# Fitting a minibinder to the staphylococcal beta-lactamase repressor

The surface this binder covers on the Staphylococcus beta-lactamase repressor is made of helices and nearby loops, with nonpolar side chains set among polar and charged ones.

Target sequence: MTEKAPDISNAEWEIINVLWTQSPLSANHIIEQVQQSKAWNEKTIRTLITRLYKKGLLSREKQDGVYQYTPTVEEDYMKYEKTKTLVNQLYGGDVKSLVLNFVEQKELNEQDLQELHDLLEDLDK

Starting binder, 65 residues: SKEKKKALKKYSKELRELLKDPDNDENLDLAIEIYELFMEEYKDDEEIRKEASKIFDEYLDKINQ

Modelled complex:
């Protein structure tokens, strides 16, 4: 496994998740989206945007005098890497143990379990 | 009040400690958590919340230098 992408802090994840859903966006539009779920002021959000940009995790291009931000990294890759790190740290790399823990904690309802069962049957060898 | 002034002083001190490493991502996450916990504790006191927000903005200004 090669060296992983730059680390994304917990607060920075809130920002880049917005941009993976919709990009490019200006800082004002990012602020509007983040503030729907977080009680962070504009300066906090602008700080996080700037740090992601300085890390090379966002690119920006000026359009009509306003910067528009786009992620430079793929969402699926970054989420997979973060999840693998968590599984390694908490479950010794055993993904099955993670899933079983959520089942034991009743985080998966009957519909969730049925969907997983159907998926596994589709993968049948 | 006296207890609220003491709380603001502690809050400000915690943020100043995090400024010792302004580029540290964990410090920014912790600073945001400290801010969020303070604002929740004083959710019914707009005056202390305004002062805490001002102190947090100053922290942000310093890490953005």
């Amino acid at each position: 496994m090669t060296e992983k992408a730059p680390d994304i802090s917990n607060a920075e994840w809130e920002i880049i998740n917005v941009l993976w859903t919709q990009s490019p966006l200006s800082a004002n539009h990012i602020i509007e989206q983040v503030q729907q779920s977080k009680a962070w002021n504009e300066k906090t959000i602008r700080t996080l945007i700037t740090r992601l940009y300085k890390k090379g995790l966002l690119s920006r291009e000026k359009q009509d005098g306003v910067y528009q931000y786009t992620p430079t990294v793929e969402e699926d890759y970054m989420k997979y890497e973060k999840t693998k790190t968590l599984v390694n740290q908490l479950y010794g790399g055993d993904v099955k143990s993670l899933v079983l823990n959520f089942v034991e904690q009743k985080e998966l309802n009957e519909q969730d379990l049925q969907e997983l069962h159907d998926l596994l049957e589709d993968l049948d060898k | 009040s006296k207890e609220k002034k003491k709380a603001l002083k502690k809050y400000s001190k915690e943020l100043r400690e995090l400024l010792k490493d302004p580029d540290n991502d964990e410090n920014l996450d912790l600073a945001i958590e400290i801010y969020e916990l303070f604002m929740e504790e004083y959710k019914d006191d707009e005056e202390i919340r305004k002062e805490a927000s001002k102190i947090f903005d100053e922290y942000l200004d310093k890490i953005n230098q």

All structures and binding outcomes here are computed, so experiments might find otherwise. Each design modifies the parent sequence, meaning the best binder so far. Numbered residues belong to the binder unless identified as the target's.

## Design 1

Do p.Leu28Met and p.Asn64His make the binder hold its target better? No, predicted binding weakens. In helix 2, methionine touches target Leu48 and Arg51, as leucine does. In helix 3, histidine gives up asparagine's hydrogen bond to target Thr47, while Asp29 loses its own to target Ser9. Either substitution could be responsible.

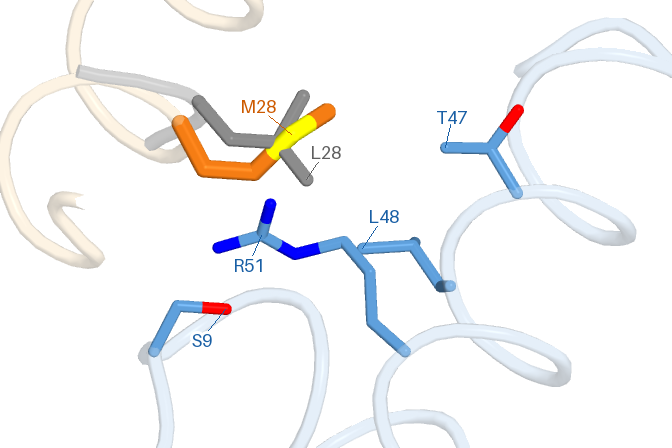
The p.Leu28Met site, with the old side chain gray, the new one orange, and target Ser9, Thr47, Leu48 and Arg51 blue. The close-ups each come from a single predicted structure, whose polar contacts are dashed; only those that persist from model to model count as bonds in the text.

## Design 2

Suppose p.Glu36Asp and p.Asp61Met are introduced: what happens to binding? It probably weakens. In helix 2, the shorter aspartate keeps the hydrogen bond to target Trp40 but no longer rests against it. In helix 3, methionine forfeits a salt bridge to target Lys43. Asp57 picks one up, apparently without offsetting the combined losses.

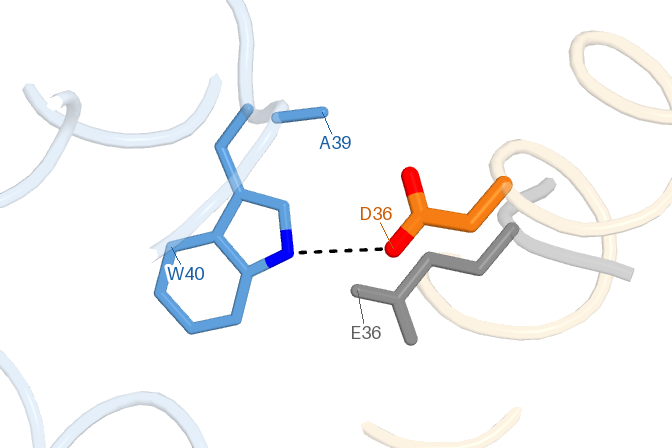
The p.Glu36Asp substitution beside target Ala39 and Trp40.

## Design 3

If only improvements are worth keeping, does p.Ile32His with p.Phe56Ile qualify? It doesn't; predicted binding falls sharply. Ile32, in helix 2, nestles against target Trp40, Thr44 and Leu48, while Phe56, in helix 3, only grazes that threonine. The variant cannot be placed reliably on the target. Polar histidine in a largely greasy site is a plausible cause, though the pair leaves this unresolved.

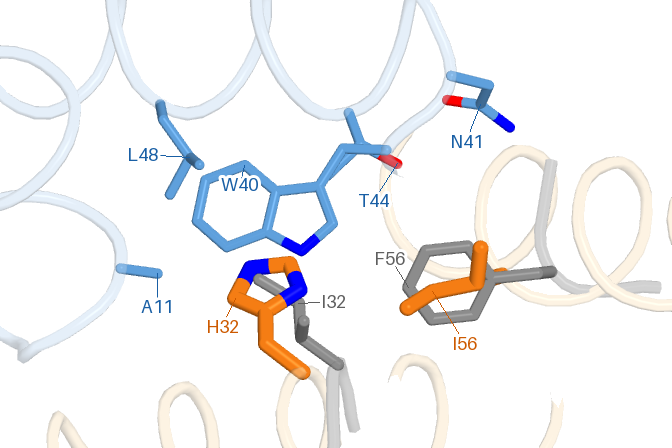
The p.Ile32His and p.Phe56Ile substitutions with target Trp40, Thr44 and Leu48.

## Design 4

Does p.Phe56Met strengthen binding? Yes, predicted binding improves, and this becomes the parent sequence. Phenylalanine brushes target Thr44; methionine brushes target Asn41 as well, and Asp61 now leans on target Lys43. A flexible side chain may help helix 3 settle, but such light contacts hardly explain the gain.

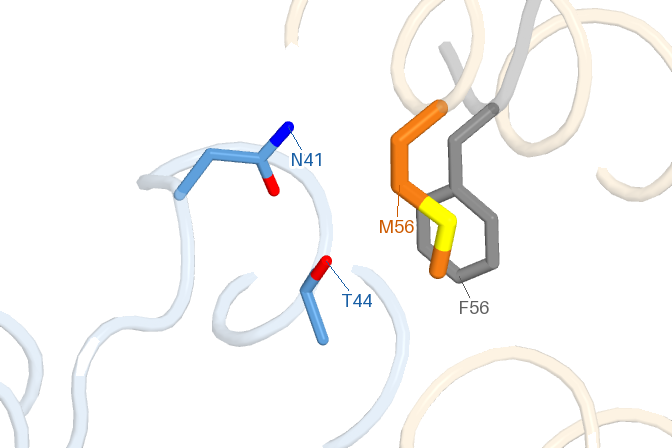
The p.Phe56Met substitution near target Asn41 and Thr44.

## Design 5

What would p.Leu28His do to binding? It would probably weaken it greatly. Leucine lies against target Arg51, whereas histidine leaves no dependable bound arrangement. Arginine has a hydrocarbon stem beneath its charged tip, which may suit a nonpolar neighbour better than a polar ring.

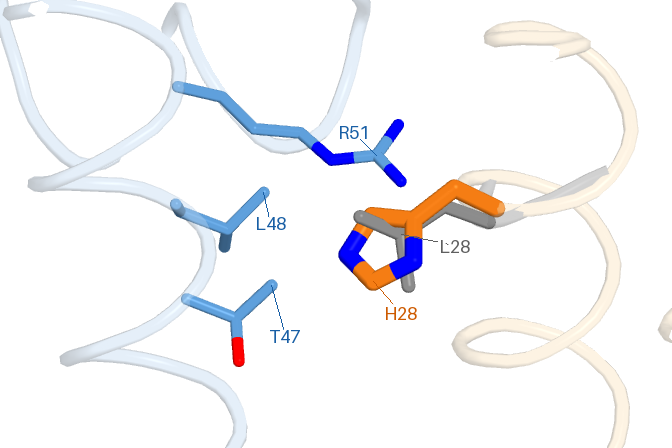
The p.Leu28His variant laid onto the parent's pose, with target Thr47, Leu48 and Arg51.

## Design 6

On a budget reserved for better binders, does p.Leu28Ile with p.Glu36Met earn a place? No, computed binding is about level, so the parent sequence stays. Isoleucine preserves the contact with target Arg51. Methionine loses glutamate's hydrogen bond to target Trp40 but lies against that residue and target Ala39. Both nonpolar replacements seem tolerated, although opposing effects could cancel.

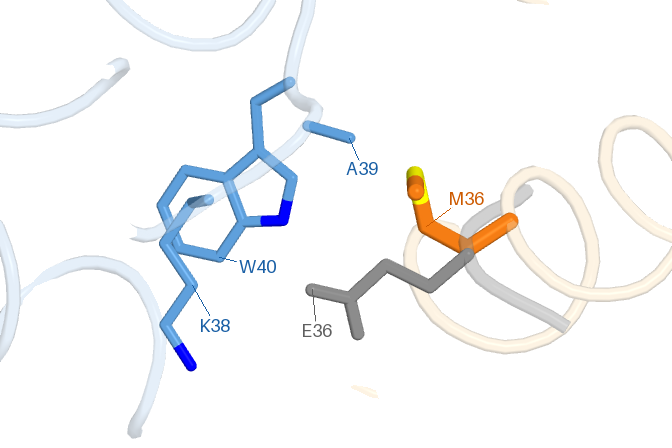
The p.Glu36Met substitution with target Lys38, Ala39 and Trp40.

## Design 7

Does p.Asp25Gly improve binding? No, it is predicted to bind far worse. Asp25, in helix 2, forms salt bridges with target Arg51 and Lys55 and touches target Ser9. Glycine, lacking a side chain, merely skims that serine. Losing the bridges seems to outweigh any relief from repulsion by target Glu12, and glycine may also loosen the helix.

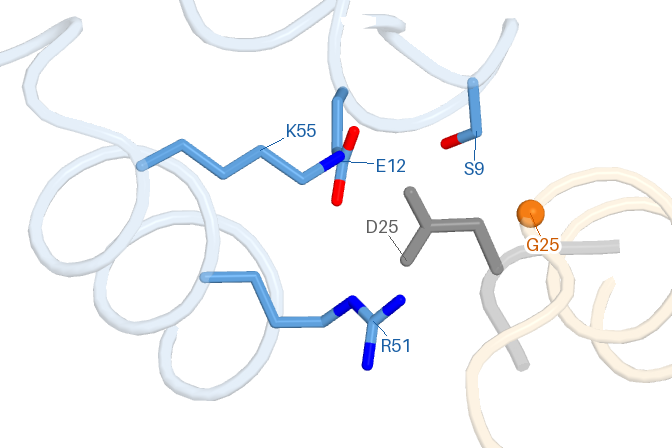
The p.Asp25Gly substitution among target Ser9, Glu12, Arg51 and Lys55.

## Design 8

Suppose the binder carries p.Ser53Leu: how does binding respond? It probably changes little, and the substitution is set aside. Serine, in helix 3, scarcely reaches target Asn41, while leucine presses against it. A greasy contact with a polar amide may be worth little.

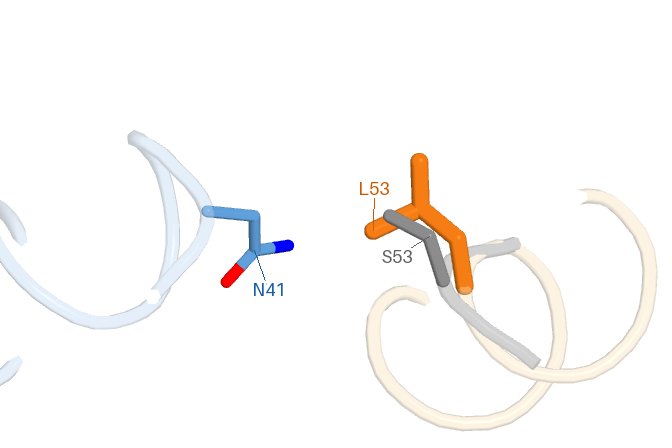
The p.Ser53Leu substitution beside target Asn41.

## Design 9

Does p.Tyr35Ile qualify as an improvement? It doesn't; modelled binding drops steeply. From helix 2, tyrosine lightly touches the target loop at Ala39, Trp40 and Asn41, but isoleucine makes no lasting contact. Asp57 also loses its hydrogen bond to target Asn41, and Leu60 leaves target Lys43 and Thr44, suggesting that the ring helps position its neighbours.

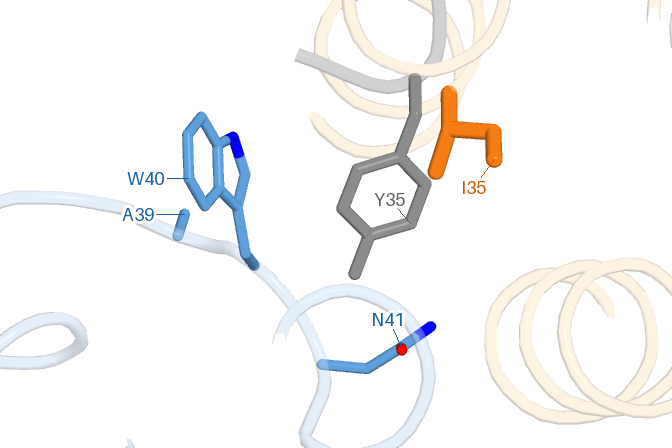
The p.Tyr35Ile substitution with target Ala39, Trp40 and Asn41.

## Design 10

Does p.Ile32Met give a tighter complex? No, predicted binding is much weaker. Methionine still meets target Trp40 and Thr44 but misses target Leu48. Being nonpolar is apparently not enough here: the site seems to favor isoleucine's branched shape.

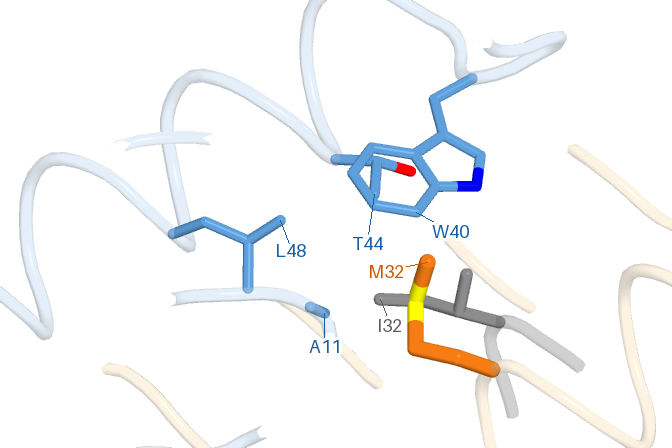
The p.Ile32Met substitution among target Ala11, Trp40, Thr44 and Leu48.

## Design 11

What happens if p.Asp25Met is introduced? Binding likely weakens. Methionine rests on target Asp7 and Ser9 but cannot form aspartate's salt bridges to target Arg51 and Lys55. Its packing, or its greater ease in a helix, may explain why it costs less than glycine.

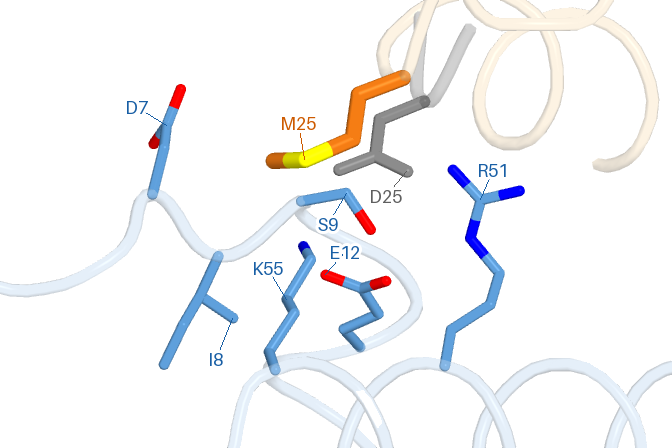
The p.Asp25Met substitution with target Asp7, Ser9, Arg51 and Lys55.

## Design 12

If only stronger binders make the cut, does p.Asp57His? It doesn't; expected binding is far weaker. This helix 3 position still touches target Lys43 but loses its hydrogen bond to target Asn41. Removing a negative charge beside the lysine probably adds to the cost.

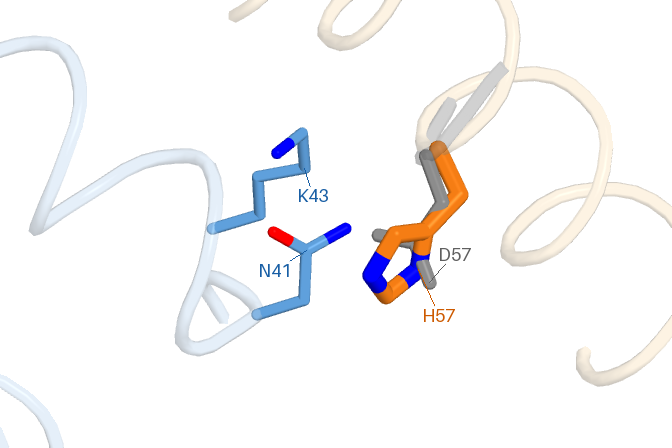
The p.Asp57His substitution beside target Asn41 and Lys43.

## Design 13

Does p.Leu60Phe help the binder? No, computed binding declines. Leucine, in helix 3, meets target Lys43, Thr44 and Thr47; phenylalanine retains only the threonines. Tyr35 and Ser53 gain hydrogen bonds to target Asn41, but the ring may be too bulky to sit well.

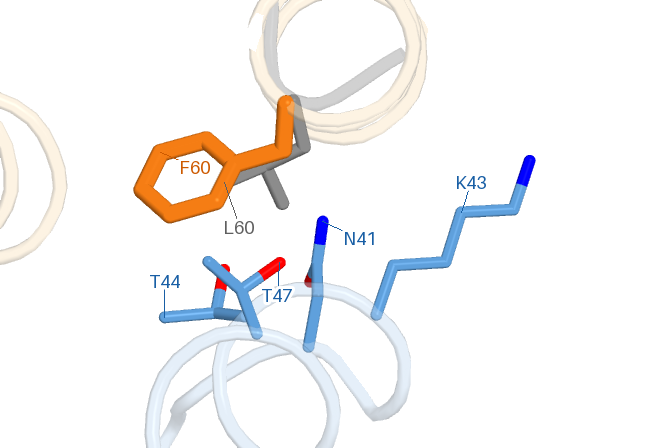
The p.Leu60Phe substitution with target Lys43, Thr44 and Thr47.

## Design 14

Suppose p.Leu60Val is introduced: what follows? Binding likely improves, and valine joins the parent sequence. Of leucine's partners it keeps only target Lys43, while Tyr35 settles against target Ala39 and Ser53 hydrogen-bonds to target Asn41. Set beside phenylalanine, this suggests that less bulk lets the surrounding interface fit better.

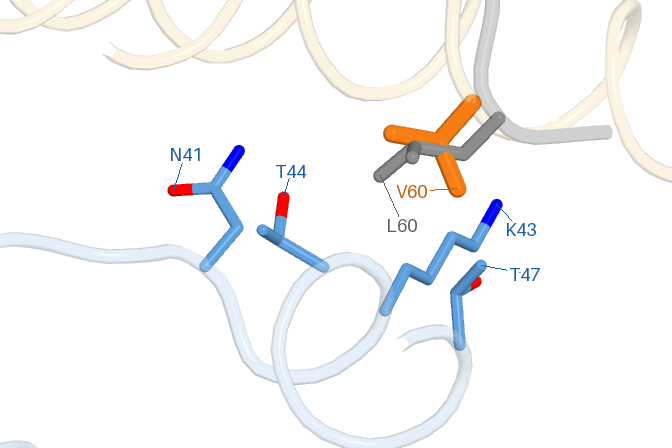
The p.Leu60Val substitution with target Asn41, Lys43, Thr44 and Thr47.

## Design 15

Would p.Asn24Ser with p.Met39Leu merit a budget spent only on gains? Yes, predicted binding rises, and both enter the parent sequence. Neither original residue touches the target consistently. Now Ser24, in a loop, grazes target Arg51, and Leu39, in helix 2, grazes target Asn41. The binder shifts, regaining a backbone hydrogen bond from Pro22 to target Arg51 as Tyr35 leaves target Ala39. The repositioning may explain the gain, but neither substitution can be credited alone.

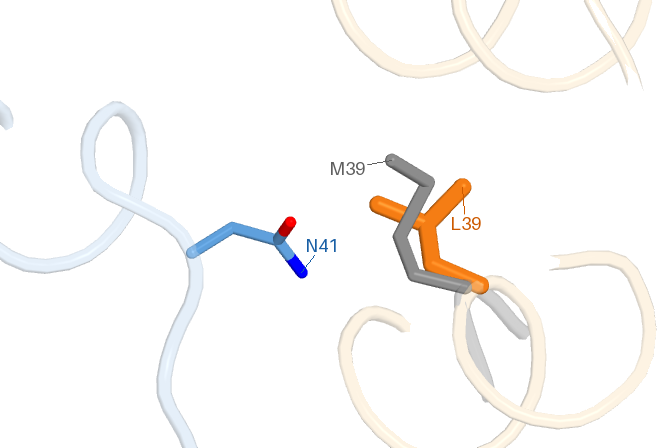
The p.Met39Leu substitution near target Asn41, with the old binder laid onto the new pose.

## Design 16

Do p.Ser12Asp and p.Tyr35His increase binding? No, it is predicted to stay about the same, and neither is kept. Position 12, in helix 1, has no lasting target contact either way. As the binder shifts, histidine trades tyrosine's contact with target Lys43 for a hydrogen bond to the backbone of target Ala39. A polar ring may preserve something that isoleucine cannot.

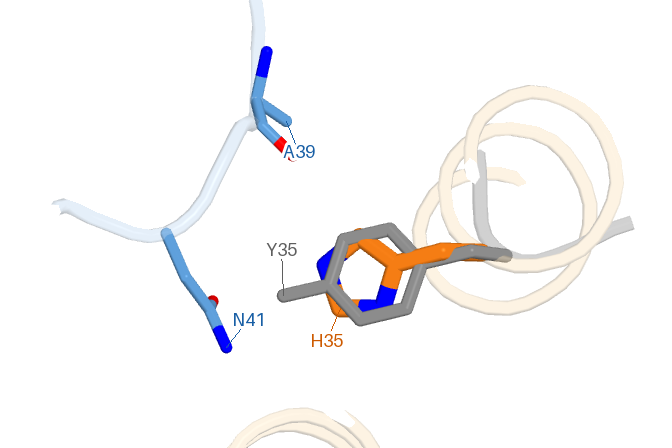
The p.Tyr35His substitution near target Ala39 and Asn41, with the old binder laid onto the new pose.

## The resulting binder

Design 15 is the best overall. It carries p.Asn24Ser, p.Met39Leu, p.Phe56Met and p.Leu60Val, and is predicted to bind far better than the start, with a confidently modelled interface.

Final sequence: SKEKKKALKKYSKELRELLKDPDSDENLDLAIEIYELFLEEYKDDEEIRKEASKIMDEYVDKINQ

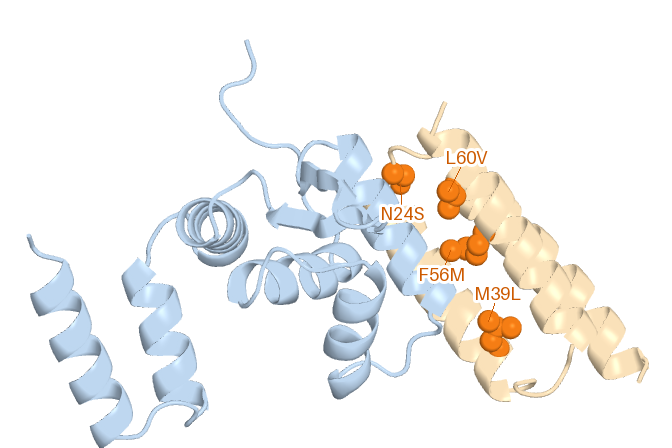
The final complex, with the target pale blue, the binder pale orange and the substituted side chains as orange spheres.

## What this target wants

Along helix 2, the predictions favor an acidic residue at 25 facing target Arg51 and Lys55, a nonpolar one at 28 against that arginine, and isoleucine at 32 against target Trp40, Thr44 and Leu48. Position 35 seems to prefer a polar ring. Asp29, never varied, hydrogen-bonds to target Ser9 and the adjoining backbone, and Glu36 to target Asn41 and Thr44.

Along helix 3, they favor aspartate at 57, flexible methionine at 56 and compact valine at 60, which together face target Lys43 and Thr47. Ser24 and Leu39 are supported only as a pair.

The predictions argue against removing the negative charge at 25 or 57, and against histidine at 28, methionine at 32, isoleucine at 35 or a bulky ring at 60.